# Designing a minibinder for a DUF1573 domain

Our target was a DUF1573 domain-containing protein from Bacteroidota.

Target sequence: MKHFWLRSFTWPLLLFFAIHTDGALVRWTNGTEHDFGELRLGRTAVHRFVFENTTSEPIVLQTVRTECGCTVADWSEEPIRPQQKSEVVIEFHADQSGYFRKKIKVYFDRQRRAELLWISGTVQ

The site spanned several strands and their neighboring loops, mixing charged side chains with aromatic ones. We began with an 86-residue minibinder.

Starting sequence: PDVTFYYRNDDDGRYIFIRYRDRRGRIYRFDFDLYIDDDGIEVYYYGAPSRRPSRRLLRYALRLAYYFARYYRRLRRAGYYYYRFQ

Predicted starting complex, target first:
Amino acid sequence: MKHFWLRSFTWPLLLFFAIHTDGALVRWTNGTEHDFGELRLGRTAVHRFVFENTTSEPIVLQTVRTECGCTVADWSEEPIRPQQKSEVVIEFHADQSGYFRKKIKVYFDRQRRAELLWISGTVQ
Amino acid sequence: PDVTFYYRNDDDGRYIFIRYRDRRGRIYRFDFDLYIDDDGIEVYYYGAPSRRPSRRLLRYALRLAYYFARYYRRLRRAGYYYYRFQ
């Protein structure tokens, strides 16, 4: 088996600090924030965040992380082709009364920073 | 069965995401938070899966996460910076 990391050691250290240009791989076509408004305690609410692959390469949605079990995410495991759309489906369980604002982190391959989505509302 | 894992190291923390596809095509997702320092390694299962794994499968995924964390910690101490798992 050939050692892949040996290629990185053949260059001067100054070249290893290549400029990090973190252009977004996706465009969120219906926004990155959703307000559910007023929800009754015990209700389940659903929202779909839609994105498009704006690059010339297939991308993979690796995972979605949420702040609590009250927020459940689902997504496609298949690579998303250039110009293809896909979605992150968010199911929110209104199990505590009051105002909420929850962060959702979406991790794609080839992009170091997570994409950030937000849901908000008031449970009564 | 096919096993894929991803390592992420960002401003919010260190993570291993494991995807296990069984022979019937069912996919099990495991997200682990990693805490790696000079004193040791802690691995925390972030569990709210849409498909619940067996106890045996969860134990297997946890072992993979620990093996990677030990290997990664060794490479960091030796000064390797451009190691990727895909």

Every structure here was computed, and every statement about binding is a prediction from a modeled interface, not a measurement. Each candidate was made from the running best and compared with it.

## The binder's loops and the target's basic residues

The first candidate combined D10R and Y15W, and predicted affinity fell. Binder Asp10 had hydrogen-bonded to target Tyr107, while binder Tyr15 had rested against target Arg65 and hydrogen-bonded to Lys105. The variant could not be placed reliably. An arginine may be unwelcome on this basic surface, but either edit could have been responsible.

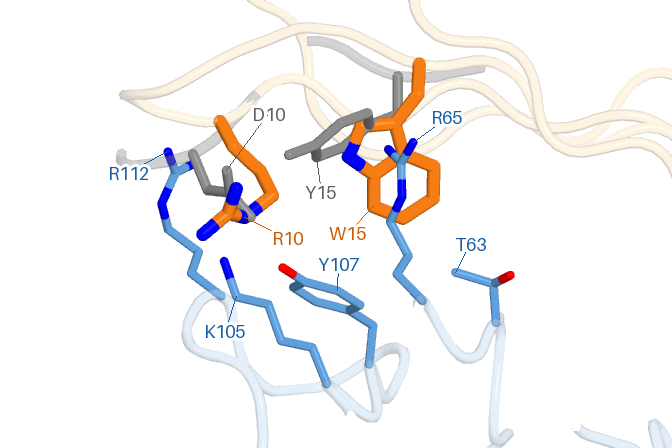
D10R and Y15W near target Arg65, Lys105 and Tyr107, with old side chains gray, new ones orange and target residues blue. In every panel, a dashed line is a polar contact in that particular model; the description keeps to bonds found in a majority of the models.

With P49Y and G79D, predicted binding was improved. Neither loop position had kept a steady contact before. In a shifted pose, binder Tyr49 hydrogen-bonded to the backbone of target Thr66, and binder Asp79 formed a salt bridge with target Arg112 and a hydrogen bond with His20. Either could have helped, and both were carried forward.

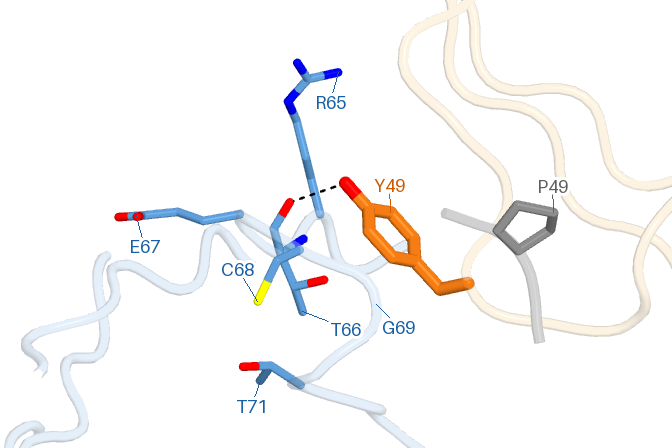
P49Y beside target Arg65 through Gly69, with the old binder laid onto the new pose.

Next came D79S with F85L, and predicted affinity decreased. Binder Ser79, shorter and uncharged, retained none of the aspartate's contacts with target His20 and Arg112. Binder Phe85 had only grazed target Trp11, so the loss at position 79 seemed the likelier cause.

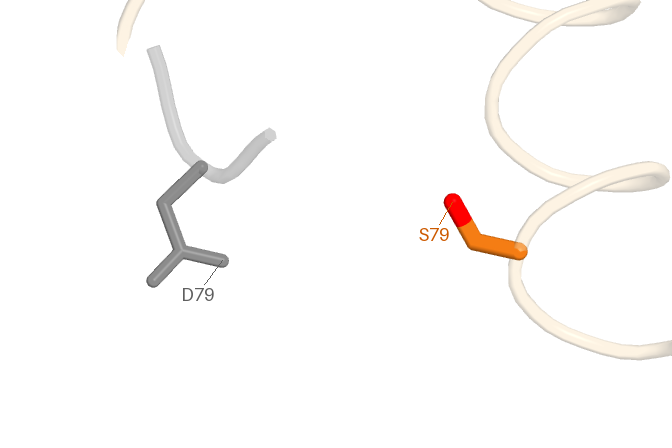
D79S, with the old binder laid onto the new pose and no target residue near enough to be drawn.

## The face of the binder's strands

The pair R29Q and Y82K was computed to be unfavorable. Binder Arg29 had lain against target Trp75 and formed a salt bridge with Glu77. Glutamine instead hydrogen-bonded to the target backbone at Leu61 and Gln62, and binder Arg19 also lost its bridge to Glu77. Position 82 remained marginal, which suggested that the lost charge pairs mattered more.

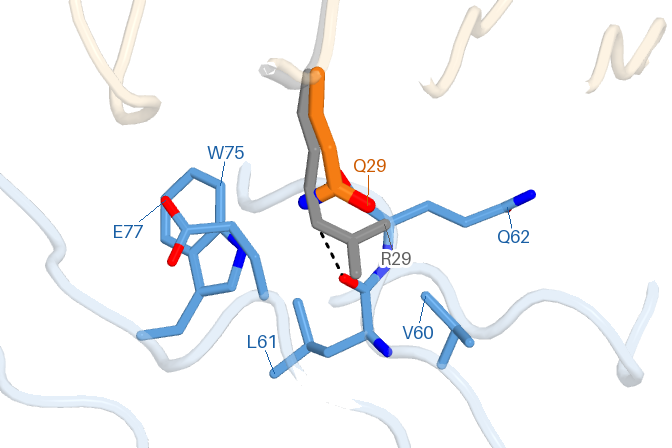
R29Q near target Leu61, Gln62, Trp75 and Glu77, with the old binder laid onto the new pose.

Predicted affinity fell sharply with R8Q and A78E. Binder Arg8 had lain along target Tyr107, hydrogen-bonding to Gln62 and the backbone of Phe108, whereas binder Ala78 had no lasting contact. No dependable pose emerged, perhaps because glutamine lacks arginine's reach and its broad array of hydrogen-bond donors.

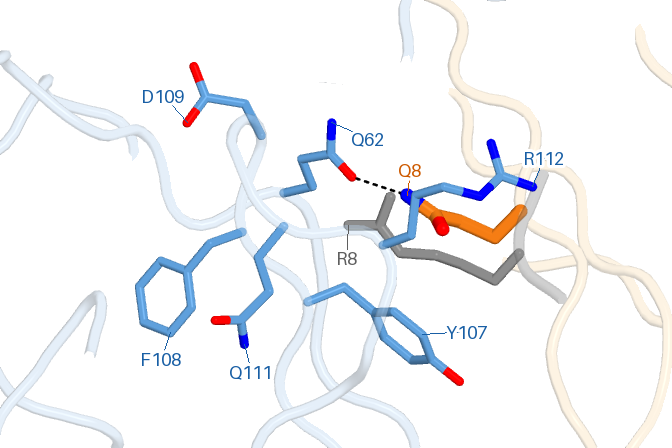
R8Q among target Gln62, Tyr107, Phe108 and Arg112.

F17M with Y83Q also greatly reduced predicted binding. The ring of binder Phe17 had covered target Thr63, Arg65 and Tyr107, and binder Tyr83 had leaned on target Phe16. With both rings gone, the binder's placement became uncertain. Flexible methionine may be a poor substitute for a flat ring, though that edit was not tested alone.

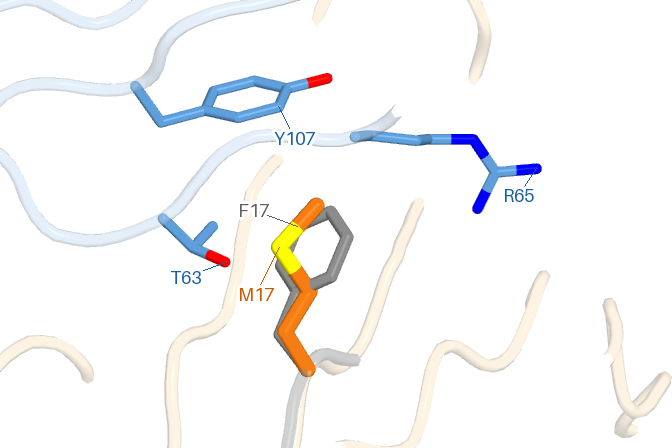
F17M against target Thr63, Arg65 and Tyr107, with the variant laid onto the earlier pose.

## The binder's helix and fifth strand

F68Y and Y83F left predicted binding essentially unchanged. Binder residue 68 had contacted target Trp11, and residue 83 target Phe16; afterward both met target Leu6. This interchange of partners suggested loose, nonspecific packing. The running best stayed as it was.

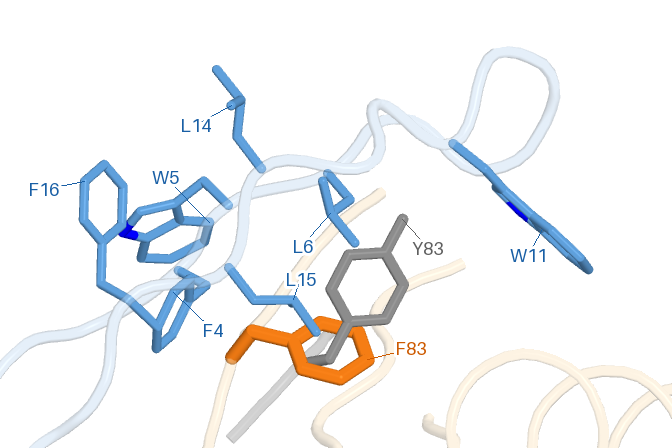
Y83F near target Leu6, Trp11 and Phe16.

For Y67R with Y80E, predicted affinity held about level. Binder Tyr67 had touched target Trp11, while binder Tyr80 had nestled against target Ile19 and His20 and hydrogen-bonded to the backbone of Ile19 and Arg110. Neither replacement kept a steady partner, so those contacts apparently contributed little. Neither edit was retained.

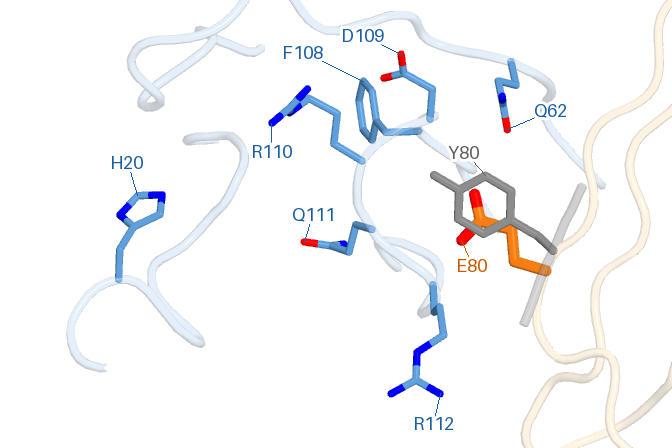
Y80E near target His20, Gln62 and Arg110.

## Around the binder's first strand

D10P with Y82W was computed to be strongly unfavorable, and no reliable pose remained. By now binder Asp10 formed a salt bridge with target Lys105 as well as its hydrogen bond to Tyr107. Proline can make neither and constrains the backbone. Binder Tyr82 had merely brushed target Leu15 and Phe16, although a bulkier tryptophan could also have interfered.

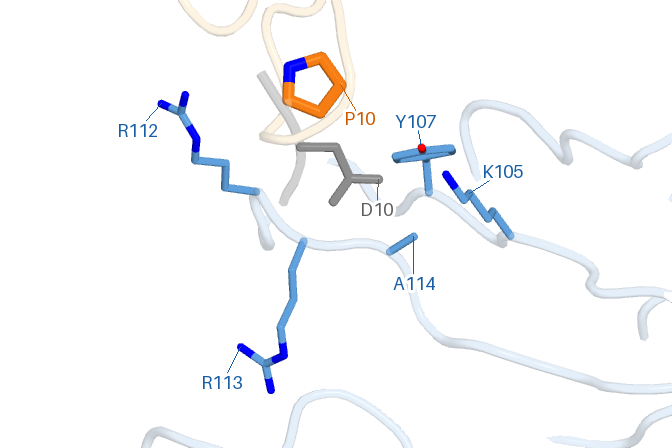
D10P near target Lys105, Tyr107 and Arg112.

Y6L and D11G increased predicted affinity. Binder Tyr6 had contacted target Gln62, and leucine reached Thr63 too. Binder Gly11 gave up the aspartate's salt bridge with target Arg112, but as the pose shifted, binder Arg8 and Asn9 gained hydrogen bonds to that residue. Glycine may have let the loop settle differently. This candidate became the running best.

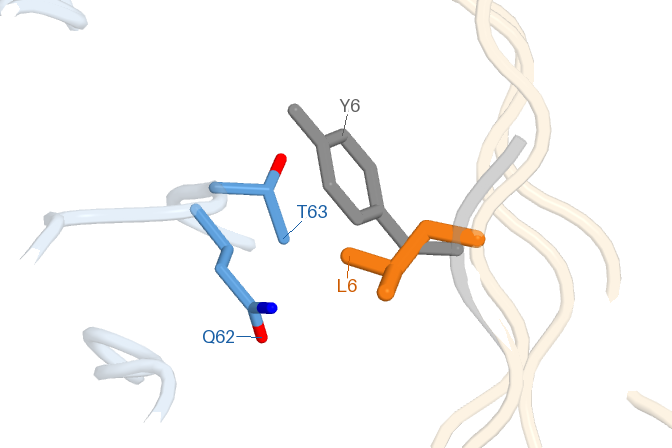
Y6L beside target Gln62 and Thr63, with the old binder laid onto the new pose.

With N9R and D33Y, predicted affinity dropped steeply and the pose became unreliable. Binder Asn9 had hydrogen-bonded to target Arg112, and binder Asp33 had formed a salt bridge with target Arg65. One edit risked repulsion between arginines and the other removed an attractive charge, so both were plausible causes.

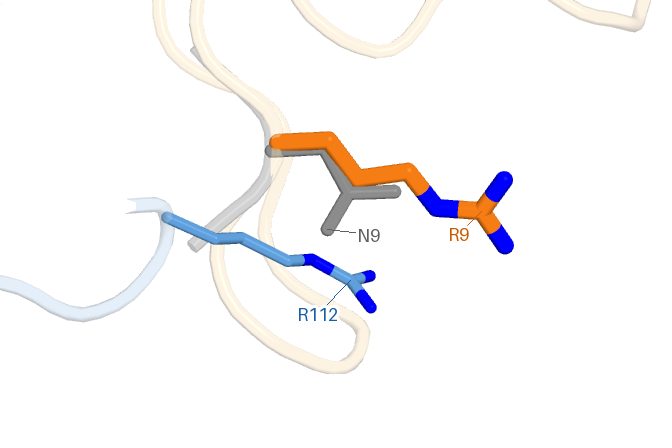
N9R beside target Arg112, with the variant laid onto the earlier pose.

D10Y together with R19N reduced predicted binding severely, leaving no trustworthy placement. The edits removed the charges that paired binder Asp10 with target Lys105 and binder Arg19 with target Glu77. Arginine, proline and tyrosine at position 10 had now all accompanied a lost pose. That pointed to a need for the small acid, although each came with another edit.

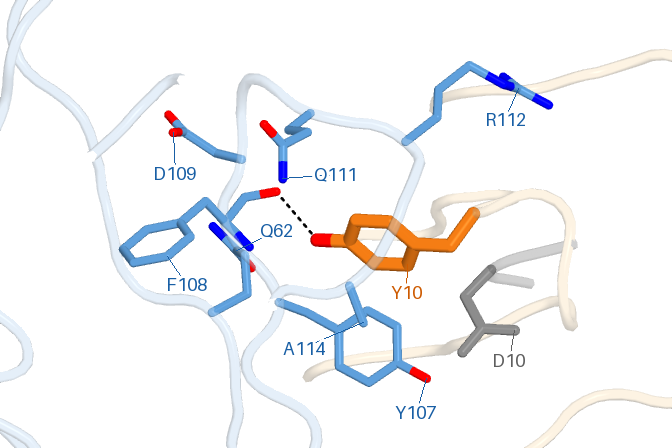
D10Y near target Tyr107, Gln111 and Arg112.

## Around target Arg65 and Gln62

Predicted affinity decreased with G11S and D31E. Binder Asp31 had scarcely reached target Arg65, and the longer glutamate made a salt bridge with it. However, binder Ser11 lost glycine's slight contact with target Arg112, and binder Asn9 lost its hydrogen bonds there. Disturbing that loop may have cost more than the new bridge provided.

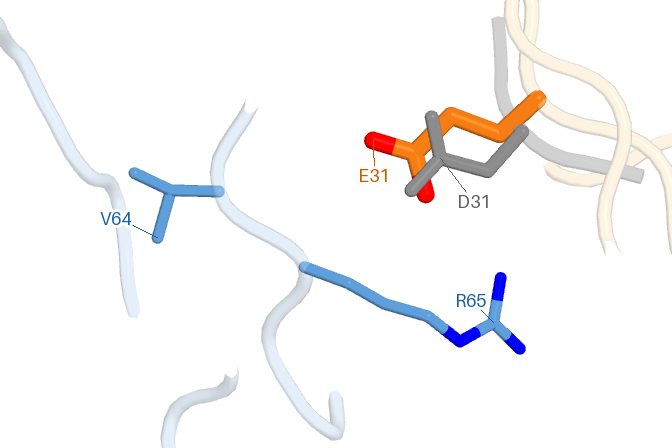
D31E beside target Val64 and Arg65.

R29Q, this time with D31P, was computed to be unfavorable. Binder Gln29 still lay against target Trp75, while binder Pro31 lost the aspartate's faint contact with target Arg65. As the pose moved, binder Tyr46 and Tyr49 lost hydrogen bonds to the target backbone at Glu67 and Thr66, respectively. Proline may have distorted the strand, but the earlier candidate with Gln29 had also fallen behind.

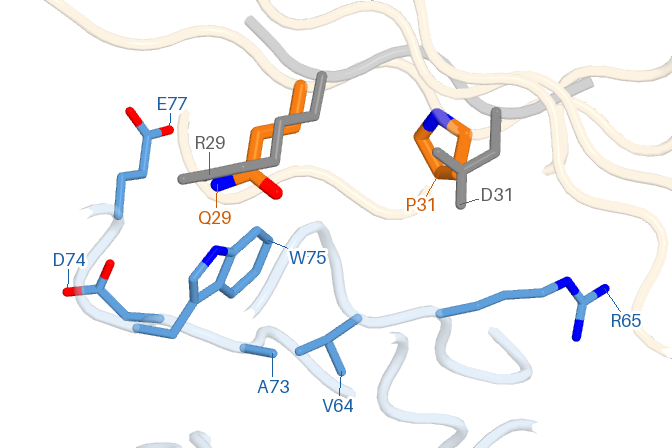
R29Q and D31P near target Arg65, Trp75 and Glu77.

Predicted affinity rose with Y46H and Y71R. Binder His46 kept tyrosine's contact with target Arg65 and its hydrogen bond to the Thr66 backbone, but let go of Glu67. Binder residue 71 had no steady partner before or after. In the shifted pose, binder Arg29 regained its bridge to target Glu77, while binder Tyr49 lost its hydrogen bond. The edited residues' own contacts did not explain the gain. Both edits were carried forward.

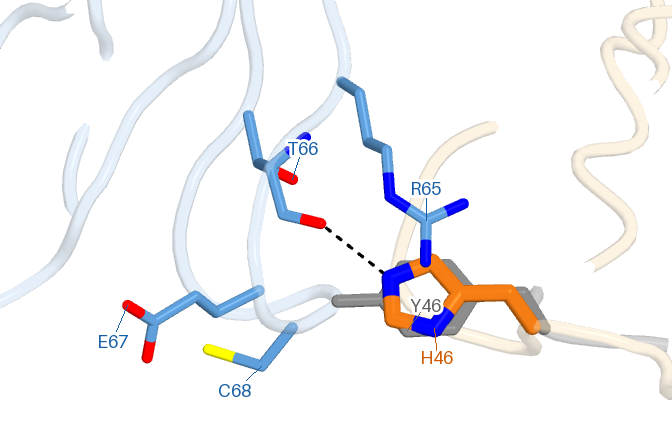
Y46H beside target Arg65, Thr66 and Glu67.

L6A with Y80K caused a large fall in predicted affinity. Alanine was apparently too short to keep binder Leu6's contacts with target Gln62 and Thr63. Binder Tyr80, which by then rested on target Gln62 and hydrogen-bonded to it, gave way to a lysine that bonded to the backbone of target Asp109. Both positions had thus abandoned Gln62, a likely reason for the decline.

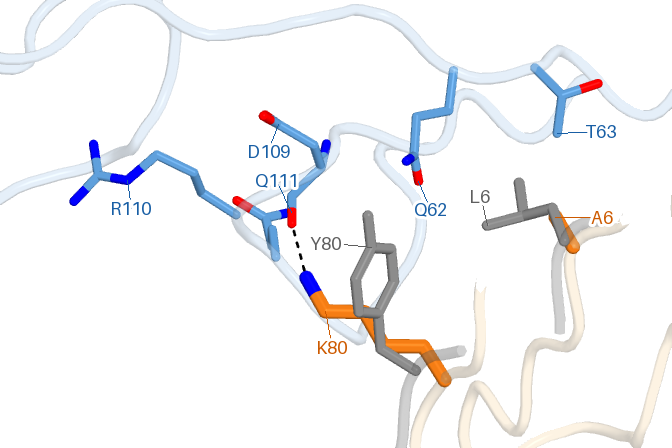
L6A and Y80K near target Gln62, Thr63 and Asp109.

## What this target asks of a binder

The best design overall carried Y6L, D11G, Y46H, P49Y, Y71R and G79D. Its predicted binding was greatly improved over the start, and its interface was modeled with confidence.

Final sequence: PDVTFLYRNDGDGRYIFIRYRDRRGRIYRFDFDLYIDDDGIEVYYHGAYSRRPSRRLLRYALRLAYYFARRYRRLRRADYYYYRFQ

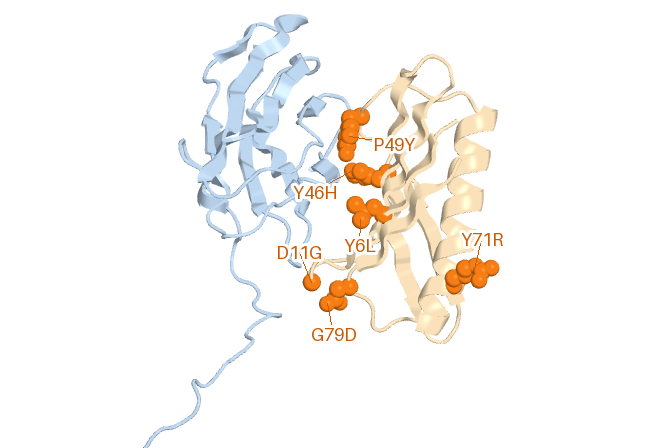
The final complex, with the target pale blue, the binder pale orange and side chains that differ from the start as orange spheres.

Because the edits came in pairs, individual preferences remain inferences. At the center, the predictions favored binder Arg8 reaching along target Tyr107 to the nearby backbone, and aromatic rings at binder positions 15 and 17 over target Arg65. They also favored leucine at position 6 against target Gln62 and Thr63, and histidine at position 46 beside the backbone of target Thr66.

Around that center, they favored complementary charges: binder Asp10 and Asp12 for target Lys105, Asp33 for target Arg65, Asp79 for target Arg112, and binder Arg19 and Arg29 for target Glu77. Binder Asn9 and Gly11 appeared to suit the approach to target Arg112.

The predictions argued against removing those charge pairs, shrinking the central side chains, or putting arginine or proline at position 10. They also cautioned against trusting a new salt bridge when it came at the expense of contacts elsewhere.